Reading a minibinder interface, one variant at a time

The binder covered an exposed strand, the loop leading into it and a neighbouring helix on a Roadblock/LAMTOR2 domain-containing protein from Haloferacaceae. All structures and outcomes here were computed, and none was confirmed by experiment.

Target sequence: MNSANWPGPDRGVVLQSLGDAVEGSLDLVAVYGATSFDLFHVGDELSDSFDDREDLVRRLTSLAEETRRDFVRHGLFSGLRPTHERVEYKSREVDGRKLLQVYCGGRGMLLFVSPDEPEEQLVRTAMGLLGV

Starting binder, 70 residues: GTIRETIYLSTQSSALALEFAIAYAKSFMEESDDDYKAVIYFDPDENQYVAEFYKEGESEPDLIVDIKRN

Predicted complex (target, then binder):
Amino acid sequence: MNSANWPGPDRGVVLQSLGDAVEGSLDLVAVYGATSFDLFHVGDELSDSFDDREDLVRRLTSLAEETRRDFVRHGLFSGLRPTHERVEYKSREVDGRKLLQVYCGGRGMLLFVSPDEPEEQLVRTAMGLLGV
Amino acid sequence: GTIRETIYLSTQSSALALEFAIAYAKSFMEESDDDYKAVIYFDPDENQYVAEFYKEGESEPDLIVDIKRN
């Protein structure tokens, strides 16, 4: 395996594109796969809501593990059906924010945004950044 | 309080969406530390399946999952 050819999105491009697409706030951006979770952005309001950096890291690690379990669960379903029939994304309200979990091939994106954020354009932008 | 999630599937097939709902519910109940019961139904007003998860003895669900096609 050659990490130089990894089709992972560039952090700067991701943050610029999502920043252009989001109508409200962009409180968290992470890119994940089956064995990885890369935190690209944590907004000031979210960062300030934790007691310290270690508490923030623990909360985000737990979120990454939950996200990975959901990814595996959804992948099992897709593995039983043609690949065009898959989970595209999940939306949930968490602590007054909207959590978007976007699934694209073997990778995904996790976004915290405003609870009234329109989902469709943002999800399409995220999927485009993930290369599928 | 009740947590609500919406899952968007890339299929237009009602049969496949129902299969997903059933598989999702089984996976949720198997992974949970608590004993849950799942209620799965179709909501014609929202054109979606819904899975509701109730702990033993409770009349209100802990989790409601909306399953939308496209």

The binder's first strand paired with the target's backbone at Arg86, Glu88, Tyr89 and Ser91, while its first helix lay across the target's Arg73, His74, Phe77 and Arg81. A script chose the changes, always applying them to the running best, initially the starting design.

When T6L, L9E and F28E were introduced, the predicted verdict was weaker binding. The binder's Thr6 had paired with the target's Ser91, Leu9 had rested on Val87, and Phe28 had grazed Arg73. No reliable pose emerged, so new contacts were unknown, but a charge beside the nonpolar Val87 was a plausible liability.

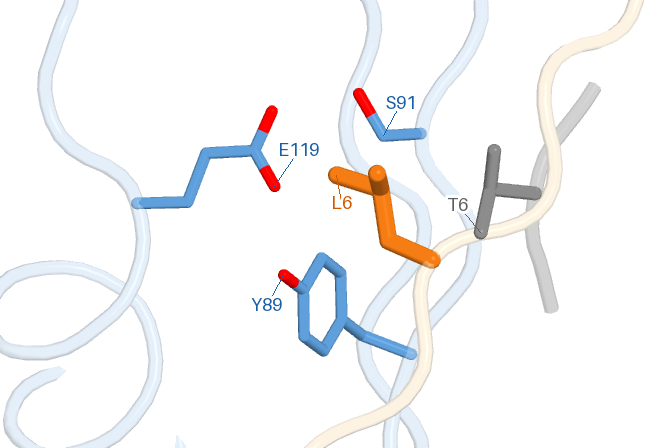
T6L near the target's Tyr89, Ser91 and Glu119, with the old side chain gray, the new one orange and target residues blue. The close-ups each come from a single predicted structure, whose polar contacts are dashed; the description keeps to bonds found in a majority of the models.

The E5V, T6Q, F20P variant was predicted to bind worse and could not be placed confidently. Valine could not keep Glu5's salt bridges to the target's Lys90 and Arg92. Proline, lacking a backbone NH, may also have distorted the helix where Phe20 had met the target's His74, Phe77 and Val87.

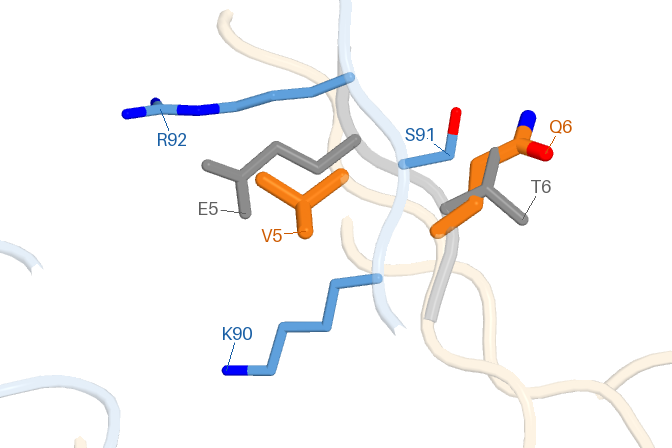
E5V and T6Q with the target's Lys90, Ser91 and Arg92.

Per the model, I7M with E31N probably left recognition about the same, and the running best stood. Ile7 had touched the target's Val87 and Lys90, and Glu31 had formed a salt bridge with Arg73. The new pose was uncertain, so contacts could not explain the tie.

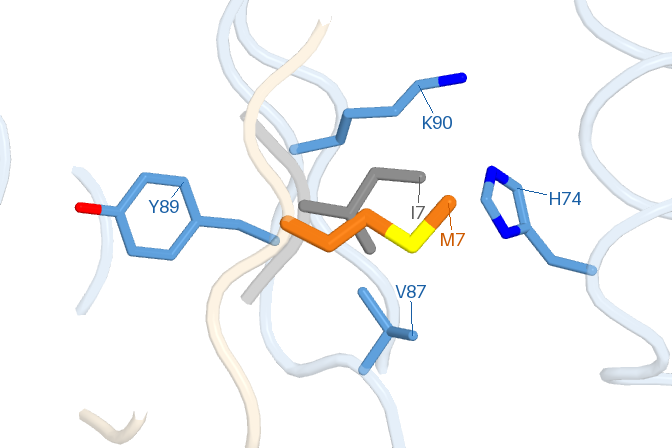
I7M among the target's His74, Val87, Tyr89 and Lys90.

The E19Y, Y24E, E31W variant was judged detrimental to predicted binding. It removed the acids facing the target's Arg81 and Arg73, along with the ring that had leaned on Arg73 and His74. Without a dependable pose, any of these losses could have mattered.

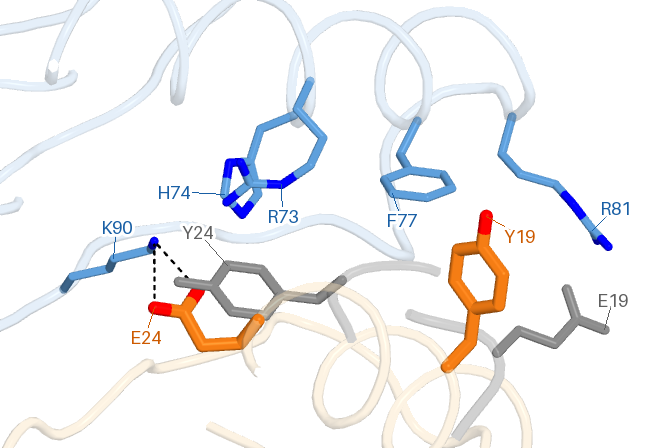
Y24E and E19Y with the target's Arg73, His74, Phe77, Arg81 and Lys90.

For E5R, S10Q and E19A, the model returned impaired binding. Ser10 had hydrogen-bonded to the backbone of the target's Arg86, and Glu19 had paired with Arg81. The new arrangement was unresolved, although an arginine facing the target's Lys90 and Arg92 would be expected to repel them.

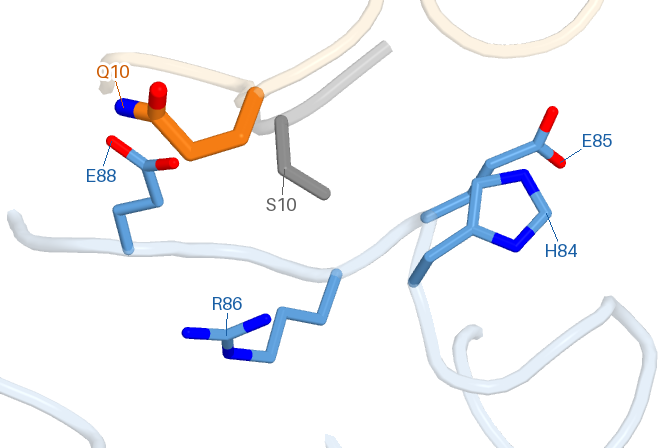
S10Q, laid onto the earlier design's pose, with the target's His84, Glu85, Arg86 and Glu88.

Following I3N, L9R and L16I, the complex showed poorer predicted binding and no settled pose. Ile3 had lain against the target's Arg92, Leu9 against Val87, and Leu16 against Arg81 and Glu85. Both charges at position 9 had now accompanied a loss, suggesting a nonpolar site.

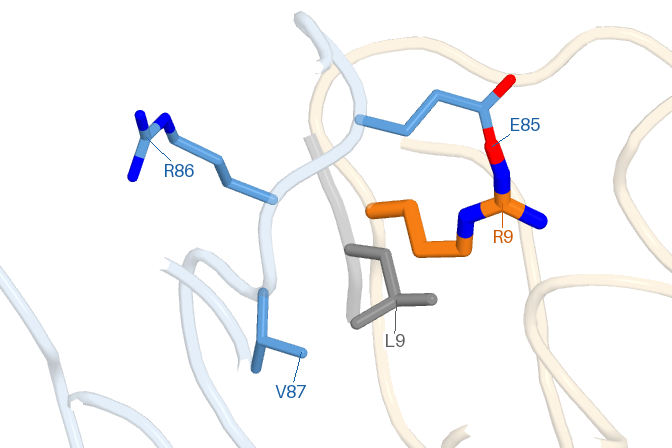
L9R beside the target's Glu85, Arg86 and Val87.

With E5I, T6R and S10D in place, binding was predicted to suffer. The model offered no trustworthy pose. Glu5's salt bridges were again forfeited, and an aspartate at position 10 may have sat badly where serine had touched the target's Glu88.

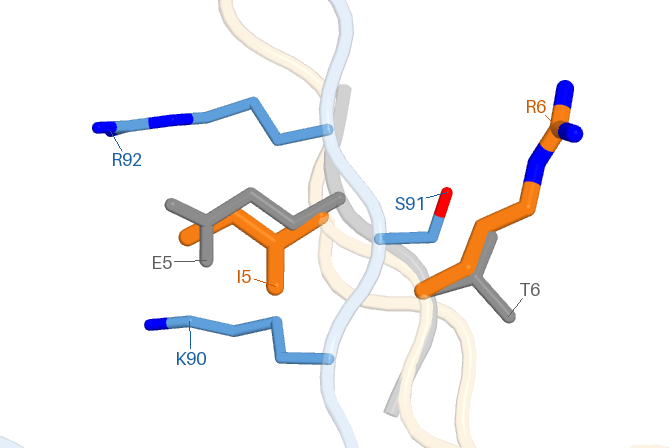
E5I and T6R, laid onto the earlier design's pose, with the target's Lys90, Ser91 and Arg92.

The Y8F, T11S, E19L variant bound worse in the prediction, with its placement in doubt. Tyr8 had rested on the target's Tyr89, and Thr11 on Glu85. Those two changes were conservative, which cast suspicion on losing Glu19's salt bridge to Arg81, without proving it responsible.

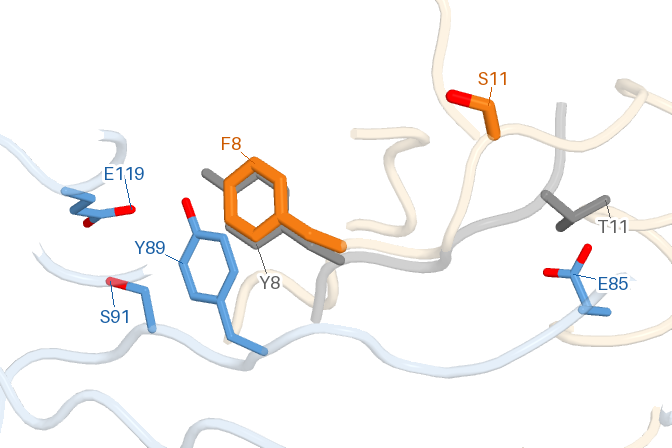
Y8F and T11S with the target's Glu85, Tyr89, Ser91 and Glu119.

According to the model, Y8H, L16I and F28I probably enhanced recognition, and this variant became the running best. His8 kept tyrosine's backbone pairing and packing while adding a hydrogen bond to the target's Tyr89, as its polar ring allowed. Ile16 touched Glu85 but no longer Arg81, Ile28 still only brushed Arg73, and Glu5 lost its bridge to Arg92. The new hydrogen bond was an attractive explanation, though it was not isolated.

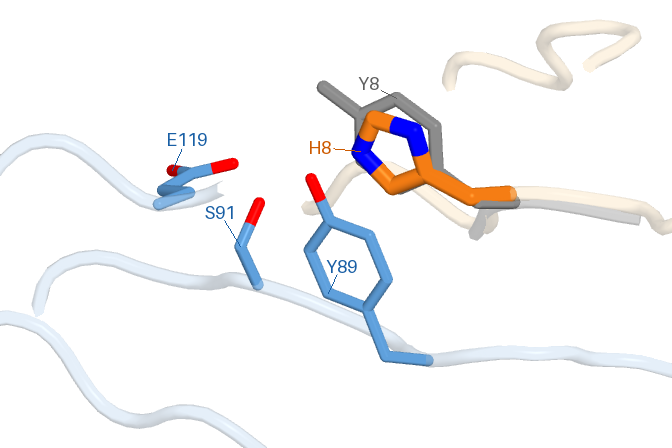
Y8H with the target's Tyr89, Ser91 and Glu119.

Assessed together, T11L, E19D and N70D were detrimental in the model, and no firm pose was found. Thr11 had touched the target's Glu85. Asp19 kept its charge but may have been too short to reach Arg81, while Asp70 put an acid where asparagine had hydrogen-bonded to the target's Glu88.

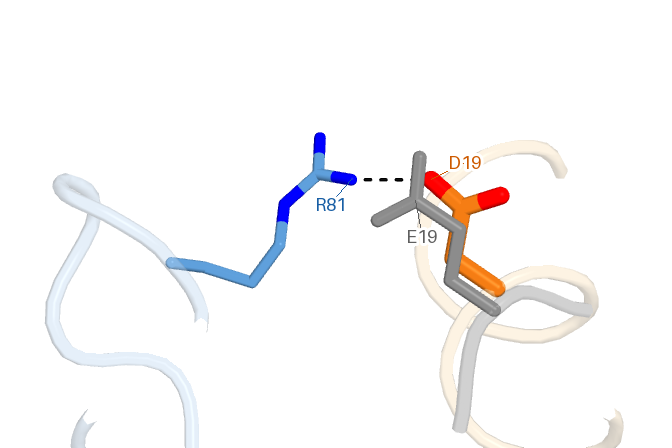
E19D and the target's Arg81.

The prediction for E5I, H8Y and E31N was greatly impaired binding. These changes took away Glu5's bridge to the target's Lys90, the histidine that had hydrogen-bonded to Tyr89, and Glu31's bridges to the target's Arg69 and Arg73. No convincing pose remained. E31N had appeared in an earlier tie, which pointed tentatively to the other two changes.

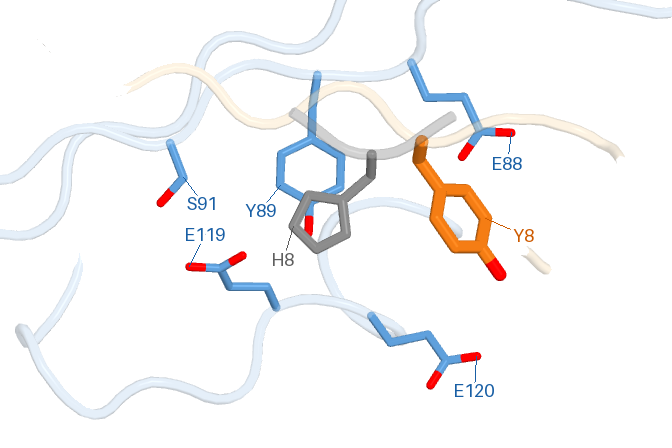
H8Y with the target's Glu88, Tyr89, Ser91, Glu119 and Glu120.

After S10A and N70R, modelled binding was essentially unchanged, and neither change was kept. Ala10 preserved the backbone pairing with the target's Arg86, and Arg70 turned a hydrogen bond with Glu88 into a salt bridge. However, the binder's Tyr24 and Ser27 stopped packing against Arg73, perhaps offsetting that gain.

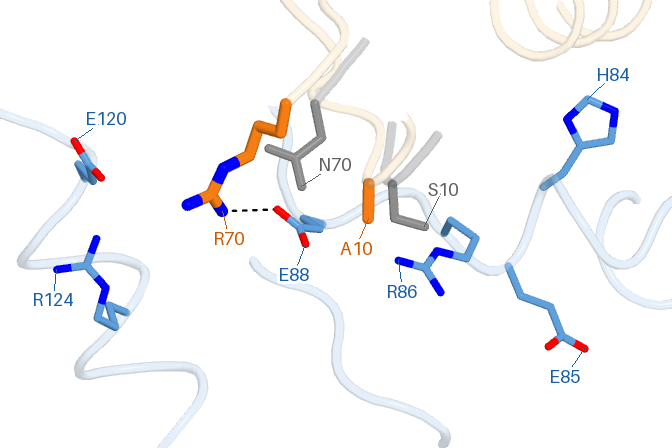
S10A and N70R with the target's His84, Glu85, Arg86, Glu88, Glu120 and Arg124.

When L9M and N70R were introduced, the predicted verdict was improvement, and both were carried forward. Arg70 again bridged to the target's Glu88, and Glu5 regained its bridge to Arg92. Met9 only skimmed Arg86, Val87 and Glu88, whereas leucine had packed against Val87. Comparison with the preceding variant hinted that methionine helped, but its own contacts did not show why.

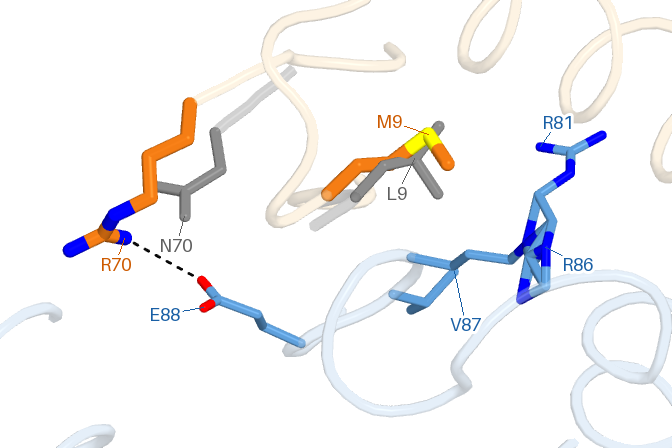
L9M and N70R with the target's Arg81, Arg86, Val87 and Glu88.

The M9L, S10A, I67V variant was predicted to bind far worse. Leu9 packed against the target's Val87 again, and Tyr24 and Arg70 gained contacts. But Ala10 lacked serine's hydrogen bonds to the backbone of the target's His84 and Glu85, and Glu5 let go of Arg92. Position 67 had no persistent target contact, though a smaller residue might have loosened the binder's fold. The contacts did not account for so large a drop.

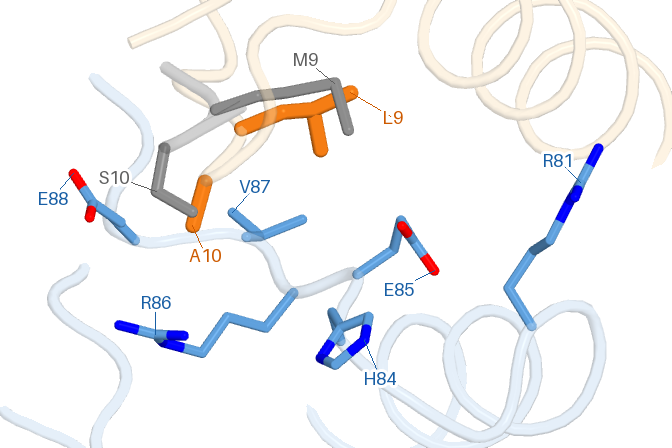
S10A and M9L with the target's Arg81 and residues His84 through Glu88.

Per the model, M9I with S10Y probably impaired recognition. Ile9 rested on the target's Val87, and Tyr10 lay against His84, Arg86 and Glu88, keeping the backbone pairing but not serine's other hydrogen bonds. Ile7 left Val87 and Ala23 left Phe77, suggesting that a branched residue at 9 or a bulky one at 10 had shifted the fit.

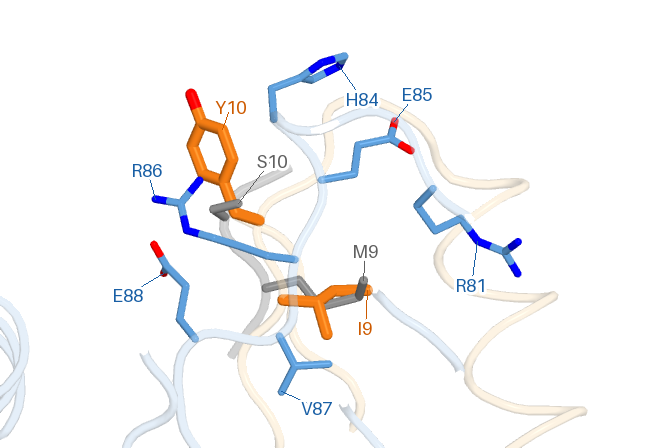
S10Y and M9I with the target's Arg81 and residues His84 through Glu88.

The S10A, F20A, R69M variant was judged beneficial for predicted binding and became the running best. Ala10 touched the target's His84 and Glu88 and stayed paired with Arg86. Ala20 met Phe77 in place of phenylalanine's contacts with His74 and Val87, while the binder's position 69 made no lasting contact. Met9 now packed against Phe77 and Val87, and His8 gained a hydrogen bond to Ser91, although Ile3 left Arg92 and Tyr24 left His74. Removing the large ring may have let the surfaces settle closer. Having now accompanied a tie, a loss and a gain, S10A could not claim the credit.

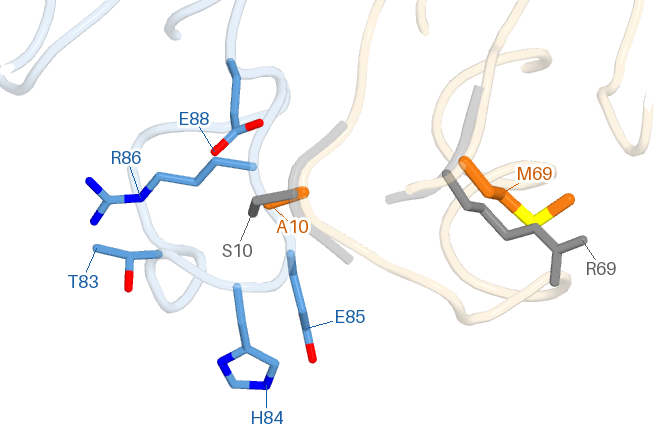
S10A and R69M with the target's Thr83, His84, Glu85, Arg86 and Glu88.

For E31D and K68R, the model returned improved binding, and both changes were kept. Asp31 maintained the salt bridge to the target's Arg73, and Ile28 now packed against that arginine, perhaps because the shorter acid drew it nearer. The binder's position 68 had no stable target contact before or after, but an indirect contribution remained possible.

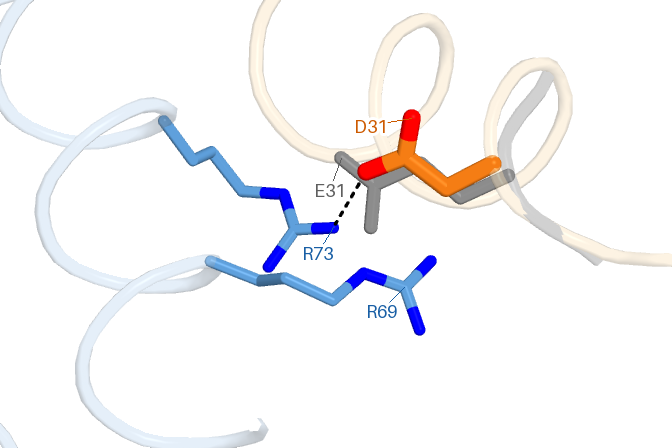
E31D with the target's Arg69 and Arg73.

That variant was the best overall, with a confidently modelled interface and far better predicted binding than the start. It carried Y8H, L9M, S10A, L16I, F20A, F28I, E31D, K68R, R69M and N70R.

Final binder: GTIRETIHMATQSSAIALEAAIAYAKSIMEDSDDDYKAVIYFDPDENQYVAEFYKEGESEPDLIVDIRMR

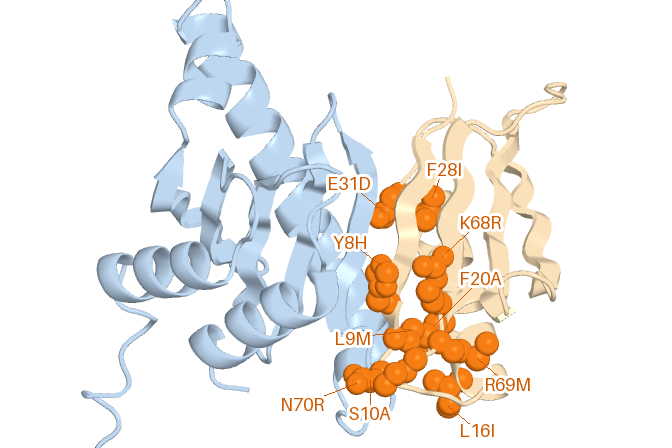
The final complex, with the target pale blue, the binder pale orange and side chains differing from the start as orange spheres.

Because changes always came in groups, the lessons were tentative. The predictions favored a binder strand paired with the target's backbone from His84 to Ser91, with histidine at position 8 to hydrogen-bond to Tyr89 and Ser91. The target's Phe77 and Val87 suited a nonpolar covering from the binder's Ile7, Met9, Ala20, Ala23 and Tyr24, with a flexible side chain at 9 and a small one at 20. Position 10 did best with serine or alanine.

Around that centre, the predictions favored complementary charges: the binder's Glu5 for the target's Lys90, Glu19 for Arg81, Asp31 for Arg73, and Arg70 for Glu88. Tyr24, Ser27 and Ile28 supplied further packing against Arg73. They argued against replacing Glu5 or Glu19, even with aspartate in the latter case, and against a charge at 9, a large or acidic residue at 10, or proline within the contacting helix.